The target is a HEPN domain-containing protein from Bacteria candidate phyla, possibly a single domain of it.

Target sequence: MNDTQLKLASISMDLKRVALSYYRNSNATAQTFSKEALKRSNEINIKSLKPYLAKILANLKTILNQKDKLKVAEDALMYSTILQNSVTSSEEKTDL

Starting nanobody, numbered sequentially along the chain: QVQLQESGGGLVQAGGSLRLSCAASGTFDYFILMGWYRQAPGKEREFVAAIDRDGNAIYADSVKGRFTISRDNAKNTVYLQMNSLKPEDTAVYYCAVTAISRFYGSFYEYWGQGTQVTVSS

In silico complex, binder last:
Amino acid sequence: MNDTQLKLASISMDLKRVALSYYRNSNATAQTFSKEALKRSNEINIKSLKPYLAKILANLKTILNQKDKLKVAEDALMYSTILQNSVTSSEEKTDL
Amino acid sequence: QVQLQESGGGLVQAGGSLRLSCAASGTFDYFILMGWYRQAPGKEREFVAAIDRDGNAIYADSVKGRFTISRDNAKNTVYLQMNSLKPEDTAVYYCAVTAISRFYGSFYEYWGQGTQVTVSS
Repeated sequence: MNDTQLKLASISMDLKRVALSYYRNSNATAQTFSKEALKRSNEINIKSLKPYLAKILANLKTILNQKDKLKVAEDALMYSTILQNSVTSSEEKTDL
Repeated sequence: QVQLQESGGGLVQAGGSLRLSCAASGTFDYFILMGWYRQAPGKEREFVAAIDRDGNAIYADSVKGRFTISRDNAKNTVYLQMNSLKPEDTAVYYCAVTAISRFYGSFYEYWGQGTQVTVSS
């Protein structure tokens, strides 16, 4: 897994934790993972990404700053899932 | 317990159309995310499309403009309308959904068994 894929996987994990934390009313934890996701996304060369992935990263701050935290959770989970599958497909995971 | 039933696959000539359906049944609260992935023989599984509860969709670049994802929340069914099909669209298409469990704050991902789409030239 290359450096960009590692960063995408890390962002995916942070976003899943954002979603879970907001659903559990753990707002401080959600904000911590939101900050980590944004920090990591700023370290990625967007031009190295497929356009749909670049769009996801470009919109990340917008969806994380929404007023409705349940909507934040849903959008974060959607982005997390898409990012995770973009990395696992490239790695050819062994399914058991 | 969620079961997914995919349908609508088959053999079609290039330039043709197919509509995939994936109906969810069983015990569940609601689905946050519904989507489609595909895998051709000898290739990596790839993202096709996903749709949230409000109808906002994201598409892979290779299918944007040709495929349309939609969902019927009352039927817990997601659809993929595939137009202008190309031989490179040949793959097994998998439905995937993310549901909230009755235990609140827990997410569960479910995958269909896949339906074959074959596009002849």

Every structure and binding effect described here is a prediction, and none has been measured.

Problem. What happens when the binder's CDR2 takes the substitution Asp54Pro?

Solution. Predicted binding is reduced, so the starting sequence remains the working design. Asp54 forms a salt bridge with target Lys71, whereas proline only grazes target Glu74. Proline offers no replacement polar contact and restricts the backbone, which may explain the loss.

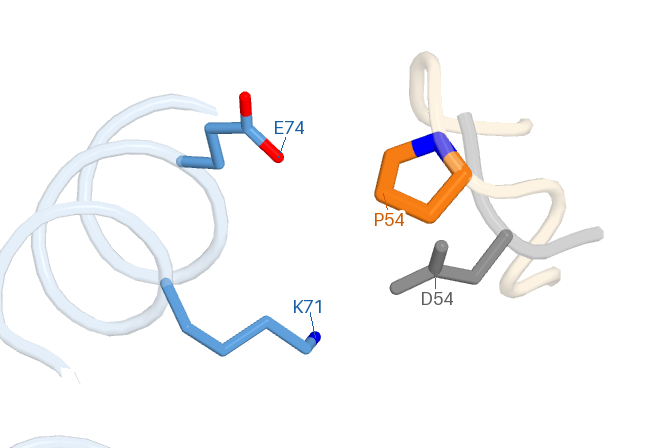
Asp54Pro near target Lys71 and Glu74, with the old side chain gray, the new one orange and target residues blue. In every panel, a dashed line is a polar contact in that particular model; the text follows the consensus of the predictions, so the two can differ.

Problem. How does the binder fare with Ile32Ser in CDR1 and Thr98Val in CDR3?

Solution. It is predicted to bind better, and both substitutions are kept. Serine gives up most of isoleucine's packing against target Tyr23, Glu74 and Leu77, while binder Tyr30 gains a hydrogen bond to Glu74. Valine retains threonine's contact with target Leu77 and adds Thr81. A more polar setting for the glutamate and a more hydrophobic one for the leucine could both help.

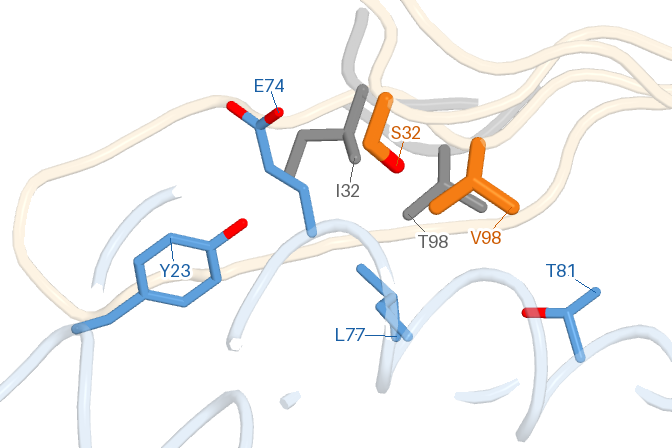
Ile32Ser and Thr98Val with target Tyr23, Glu74, Leu77 and Thr81.

Problem. What follows from Asn56Phe and Ala57Asp in CDR2, together with Phe103Ser and Tyr104Phe in CDR3?

Solution. A large predicted loss follows, and the working design stands. Both CDR2 positions go from marginal to definite contact: Phe56 rests against target Tyr79, and Asp57 makes a backbone hydrogen bond with target Lys55. The CDR3 pair has little contact before or after. These contacts do not explain the loss.

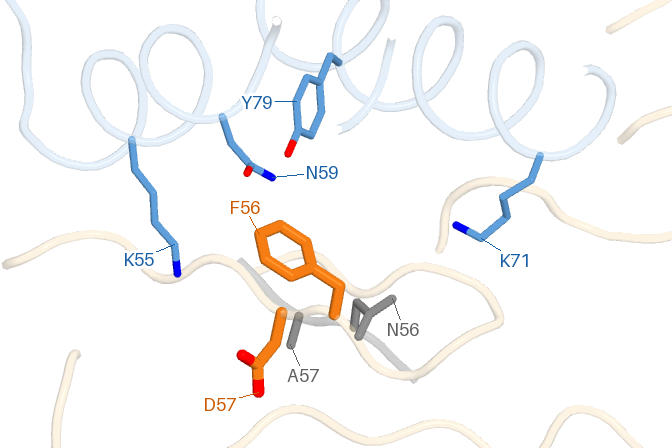
Asn56Phe and Ala57Asp with target Lys55, Asn59, Lys71 and Tyr79.

Problem. Suppose CDR2 takes Ala50Tyr while CDR3 takes Val98Phe, Tyr104His and Phe107Ile. What is the result?

Solution. Predicted binding is sharply reduced, and the set is dropped. Tyr50 presses against target Met78, Thr81 and Ile82, Phe98 keeps valine's partners, and Ile107 lies along target Ala19, Leu20, Tyr23 and Leu77. Binder Tyr30 and Glu109 lose their hydrogen bonds to target Glu74 and Asn85. The added bulk may shift the binder, though no single substitution can be blamed.

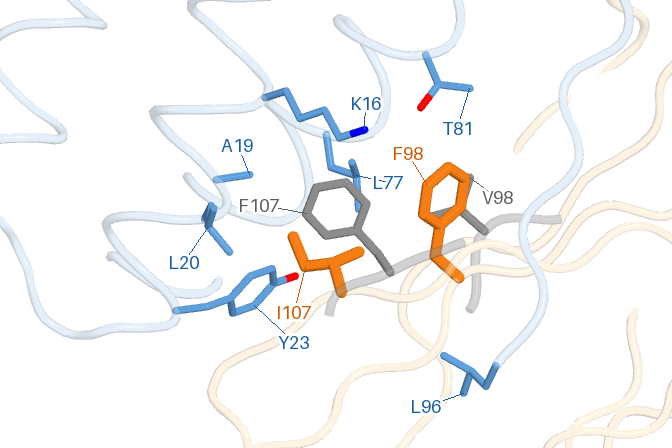
Phe107Ile and Val98Phe with target Lys16, Ala19, Leu20, Tyr23, Leu77, Thr81 and Leu96.

Problem. What does Ile100Ser do in CDR3?

Solution. It brings a predicted gain and joins the working design. Serine only brushes target Tyr23, where isoleucine had packed, and binder Arg102 now leans on that ring. Binder Arg53 loses its salt bridge to target Glu74. The loop may settle differently, but the contacts give no clear reason for the gain.

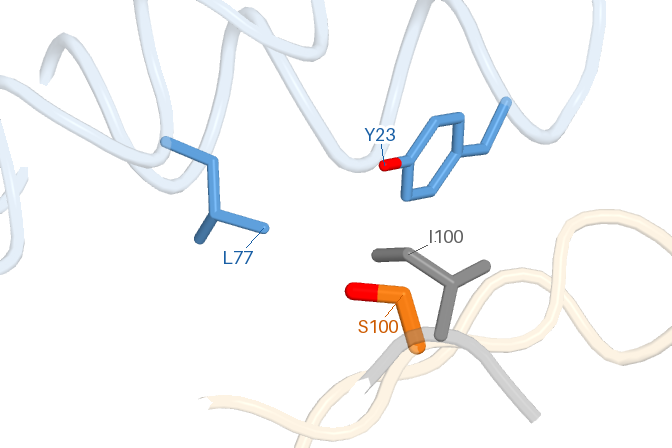
Ile100Ser beside target Tyr23 and Leu77.

Problem. How does Asn56Arg, alone in CDR2, affect the design?

Solution. The variant is predicted to bind worse and is set aside. Asparagine scarcely reaches target Lys71 and Met78, whereas arginine forms a salt bridge with target Asp75. Meanwhile binder Val98 loses contact with target Thr81. An attractive charge pair does not guarantee a better interface overall.

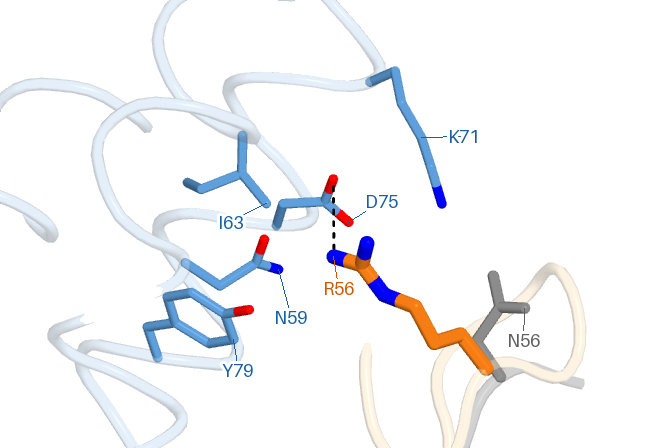
Asn56Arg with target Asn59, Ile63, Lys71, Asp75 and Tyr79.

Problem. What comes of pairing Ser100Glu with Ser106Asn in CDR3?

Solution. Predicted binding is greatly reduced, and neither is kept. The serines lie lightly against target Tyr23 and Leu77, and against Leu20, respectively. The variant has no reliable pose, so its contacts are unknown. A carboxylate may be poorly suited to this largely hydrophobic patch.

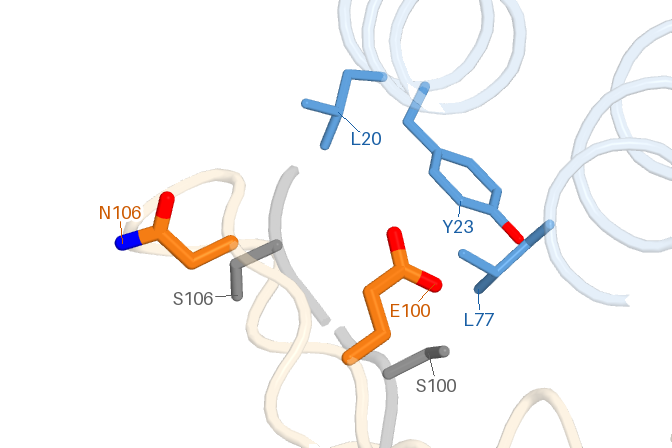
Ser100Glu and Ser106Asn with target Leu20, Tyr23 and Leu77.

Problem. And if Ser100Glu comes with Ile58Val in CDR2?

Solution. This too gives a large predicted loss and is discarded. Again the binder cannot be placed with confidence. Glu100 is common to both rounds and is the natural suspect, but shortening Ile58 could also weaken its packing against target Ile56, Met78 and Tyr79.

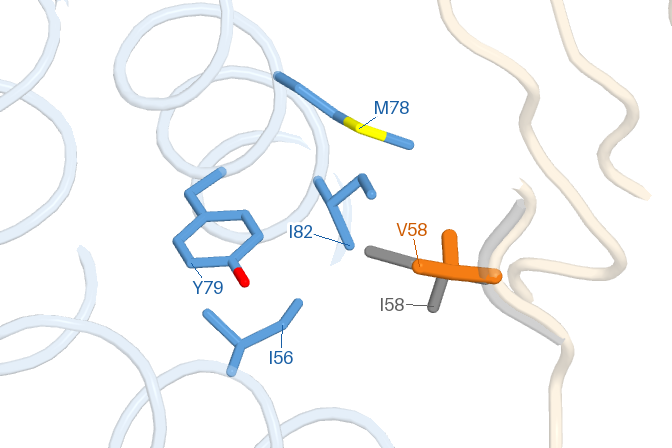
Ile58Val with target Ile56, Met78, Tyr79 and Ile82, the variant laid onto the earlier design's pose.

Problem. What is the effect of Tyr30Phe and Ser32Val in CDR1, Ile58Trp in CDR2 and Val98Leu in CDR3?

Solution. The design is predicted to bind far worse, and none carries forward. With no dependable pose, the causes are conjecture. Phenylalanine lacks the hydroxyl with which Tyr30 can hydrogen-bond to target Tyr23 and Glu74, and the other substitutions all add bulk at the interface.

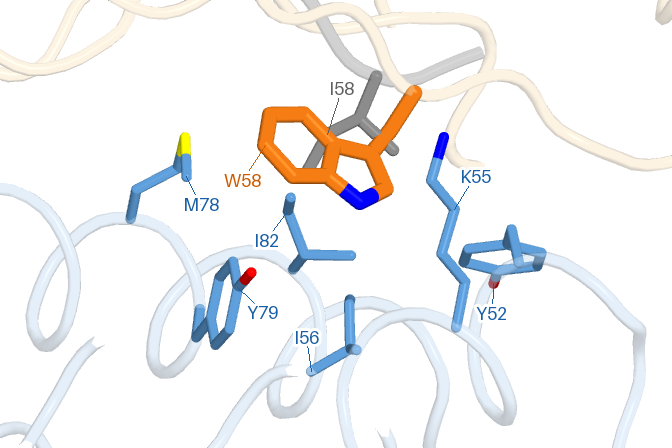
Ile58Trp with target Tyr52, Lys55, Ile56, Met78, Tyr79 and Ile82.

Problem. What happens with Phe107Thr in CDR3?

Solution. Predicted binding is strongly reduced, so phenylalanine stays. Its ring spans target Lys16, Leu20 and Leu77, while threonine holds only Leu77. A short, partly polar side chain probably covers too little of this surface, and the restored salt bridge from binder Arg53 to target Glu74 does not compensate.

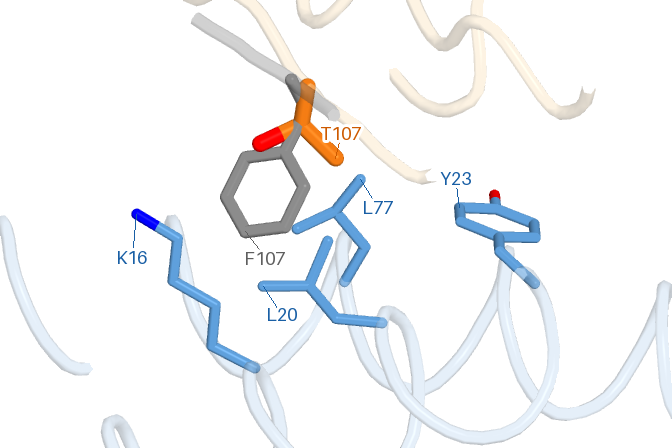
Phe107Thr with target Lys16, Leu20, Tyr23 and Leu77.

Problem. How do Leu33Ser in CDR1, Asp52Ser and Asn56Arg in CDR2, and Ser100Ile in CDR3 perform together?

Solution. Predicted binding is improved, and all four enter the working design. Ser33 keeps leucine's contact with target Met78 but loses Thr81, and Ile100 packs against target Tyr23 again. Ser52 surrenders a salt bridge to target Lys71 but removes a negative charge beside target Asp75, with which Arg56 now pairs. That relief may be why arginine is acceptable here after its earlier predicted loss, although this round isolates no substitution.

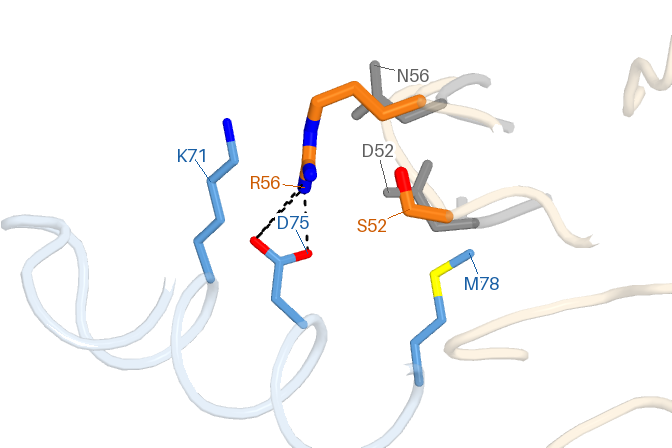
Asp52Ser and Asn56Arg with target Lys71, Asp75 and Met78.

Problem. What do Arg53Phe and Tyr59Arg do in CDR2?

Solution. Predicted binding is essentially unchanged, and the working design stays as it is. Phe53 gives up the salt bridge to target Glu74, while position 59 only skims target Tyr52 with either side chain. That salt bridge appears dispensable.

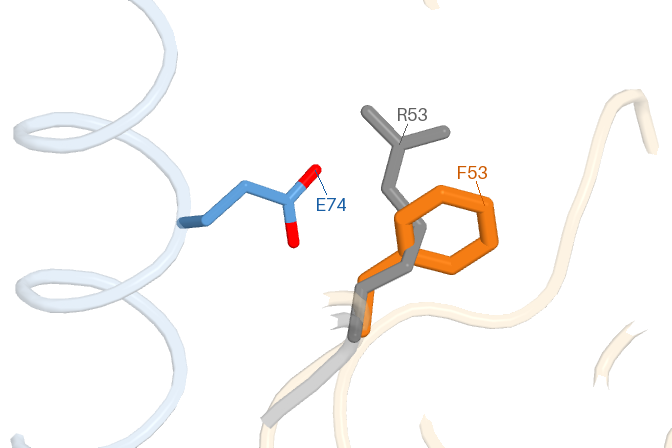
Arg53Phe beside target Glu74.

Problem. What does Phe107Val do in CDR3?

Solution. It leaves predicted binding about the same and is not adopted. Valine loses target Lys16 but holds Leu20 and Leu77. It resembles threonine in shape, so its hydrophobicity probably accounts for the milder outcome. Elsewhere, binder Asp54 loses its salt bridge to target Lys71 and sits near the like-charged target Asp75.

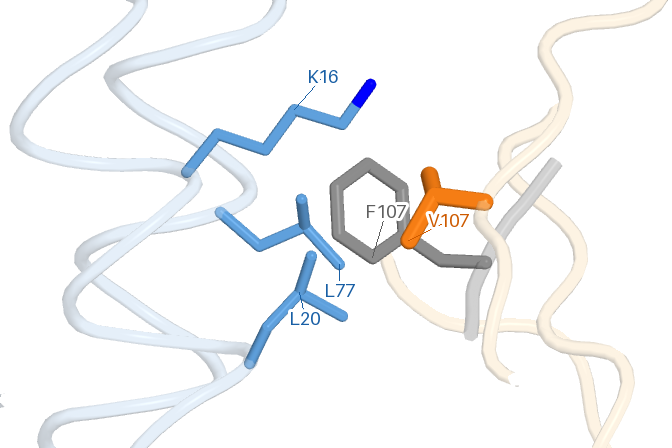
Phe107Val with target Lys16, Leu20 and Leu77.

Problem. What if Phe107Val is combined with Asp54Ser in CDR2?

Solution. The pair yields a predicted gain and is carried forward. Val107 now contacts target Leu77 and Leu96. Ser54 rests against target Lys71 in place of the salt bridge and hydrogen-bonds to target Asp75, as does binder Ser52. Since valine alone is neutral, Ser54 makes the difference in this setting, probably by replacing repulsion with a hydrogen bond.

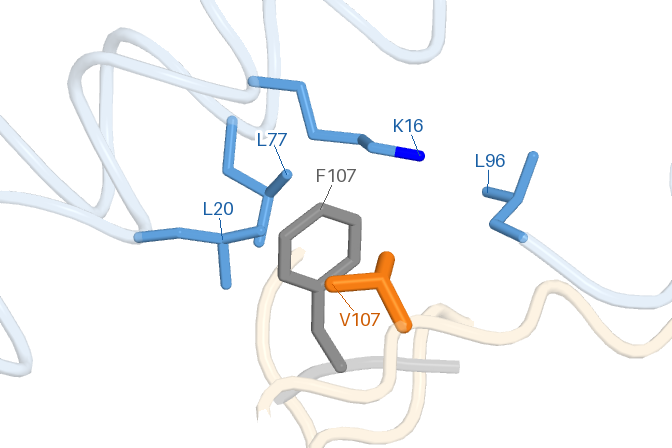
Phe107Val with target Lys16, Leu20, Leu77 and Leu96.

Problem. What results from Ser52Asp and Arg56Tyr in CDR2, with Gly105Asn and Tyr108Gly in CDR3?

Solution. The variant is predicted to bind worse and is not kept. Asp52 puts a like charge where serine hydrogen-bonded to target Asp75. Tyr56 makes only glancing contacts, losing arginine's salt bridge to Asp75 and hydrogen bond to target Gln66. Position 105 stays peripheral, and Gly108 loses tyrosine's contact with target Asp95. Dismantling the network around Asp75 is a plausible cause.

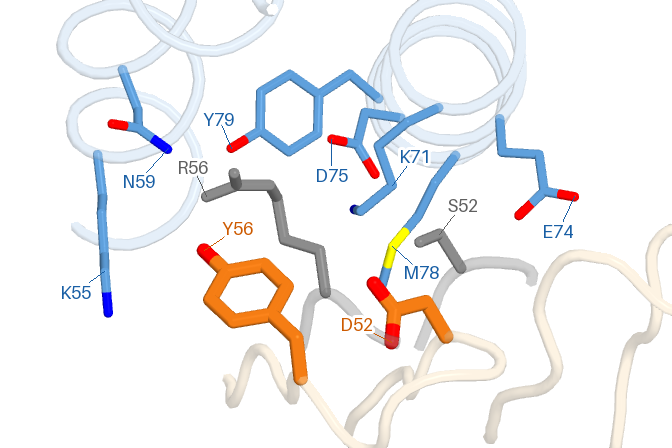
Arg56Tyr and Ser52Asp with target Lys55, Asn59, Lys71, Glu74, Asp75, Met78 and Tyr79.

Problem. How does the design respond to Ser32His in CDR1, Ser54Tyr in CDR2, and Tyr104Gln and Val107Gln in CDR3?

Solution. Predicted binding is about unchanged, so the working design holds. His32 keeps a hydrogen bond to target Glu74 and adds one to Tyr23. Tyr54 trades the bond to target Asp75 for broader packing along Leu70, Lys71 and Glu74. Gln107 exchanges valine's leucine contacts for target Lys16 and a hydrogen bond to Thr81, while Gln104 hardly engages. Gains and losses may cancel.

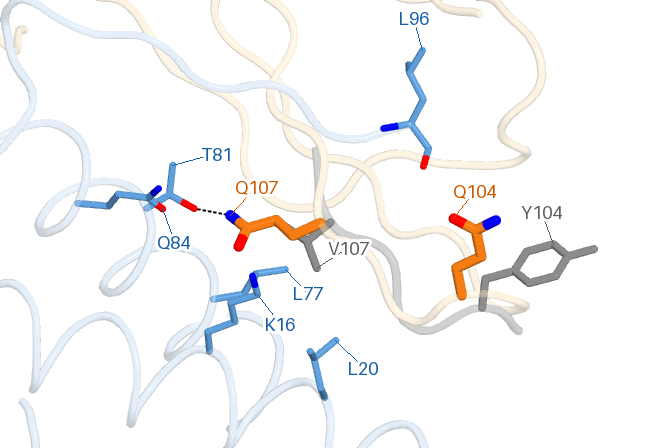
Val107Gln and Tyr104Gln with target Lys16, Leu20, Leu77, Thr81, Gln84 and Leu96.

Problem. What about Ser32Met in CDR1, Ser52Leu in CDR2, and Ile100Phe and Glu109Tyr in CDR3?

Solution. The predicted loss is large, and all are discarded. Met32, Leu52 and Tyr109 still touch the target, but the hydrogen bonds to its Glu74, Asp75 and Asn85 from those positions disappear. Phe100 loses isoleucine's hold on target Tyr23 and Leu77. Covering polar groups without giving them partners is probably costly.

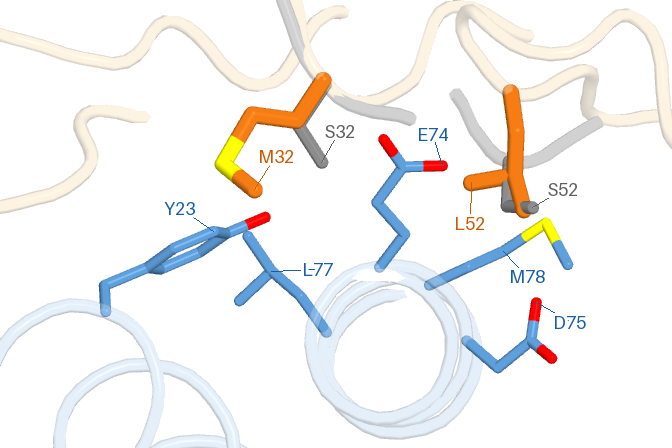
Ser52Leu and Ser32Met with target Tyr23, Glu74, Asp75, Leu77 and Met78.

Problem. What is the outcome of Tyr30Trp and Ser32Asn in CDR1, with Ser52Arg and Arg56Leu in CDR2?

Solution. Predicted binding is reduced, and the working design is retained. Trp30 and Asn32 preserve hydrogen bonds to target Glu74, and Arg52 takes over the salt bridge to target Asp75. Leu56, however, loses arginine's reach to target Ile63 and Gln66, and binder Ala50 loses contact with target Met78 and Ile82. Moving the charge may save the bridge at the expense of the surrounding fit.

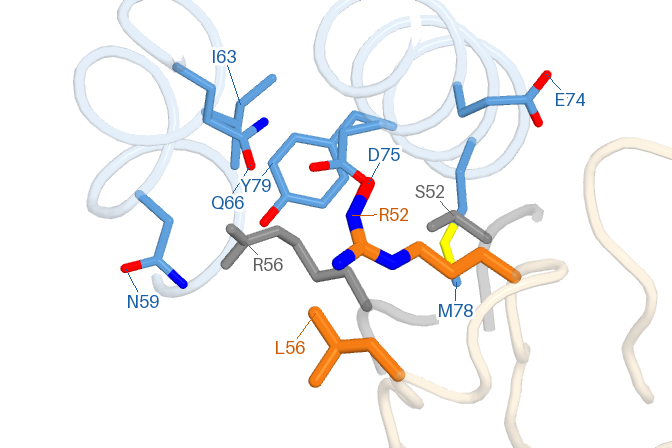
Arg56Leu and Ser52Arg with target Asn59, Ile63, Gln66, Glu74, Asp75, Met78 and Tyr79.

The best design overall carries Ile32Ser, Leu33Ser, Asp52Ser, Asp54Ser, Asn56Arg, Thr98Val and Phe107Val. It is predicted to bind far better than the start, with a confidently modelled interface.

Final sequence: QVQLQESGGGLVQAGGSLRLSCAASGTFDYFSSMGWYRQAPGKEREFVAAISRSGRAIYADSVKGRFTISRDNAKNTVYLQMNSLKPEDTAVYYCAVVAISRFYGSVYEYWGQGTQVTVSS

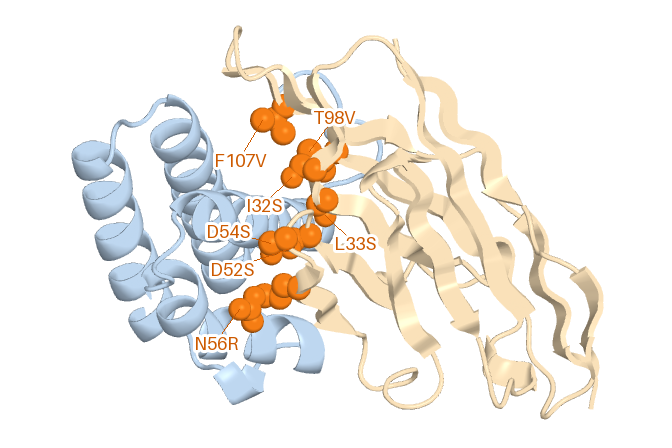
The final complex, with the target pale blue, the binder pale orange and side chains that differ from the start as orange spheres.

The predictions favor hydrogen-bond donors around the target's acidic pair: binder Tyr30 and Ser32 for Glu74, and Ser52 and Ser54 for Asp75. Arg56 completes that network in designs where position 52 is no longer acidic.

They also favor compact hydrophobic side chains along the target's helices: binder Ala50 and Ile58 against Met78, Val98 against Thr81, and Ile100 and Val107 against Leu77. Binder Phe47 covers target Tyr52 and Ile82, while binder Tyr37 and Glu109 hydrogen-bond to target Asn85.

On the binder, the predictions argue against proline at 54 and threonine at 107. Less certainly, since these changes come in groups, they also disfavor acidic residues near target Asp75, glutamate at 100, bulky side chains at 50, 58 and 98, and hydrophobic replacements that leave the target's carboxylates without partners.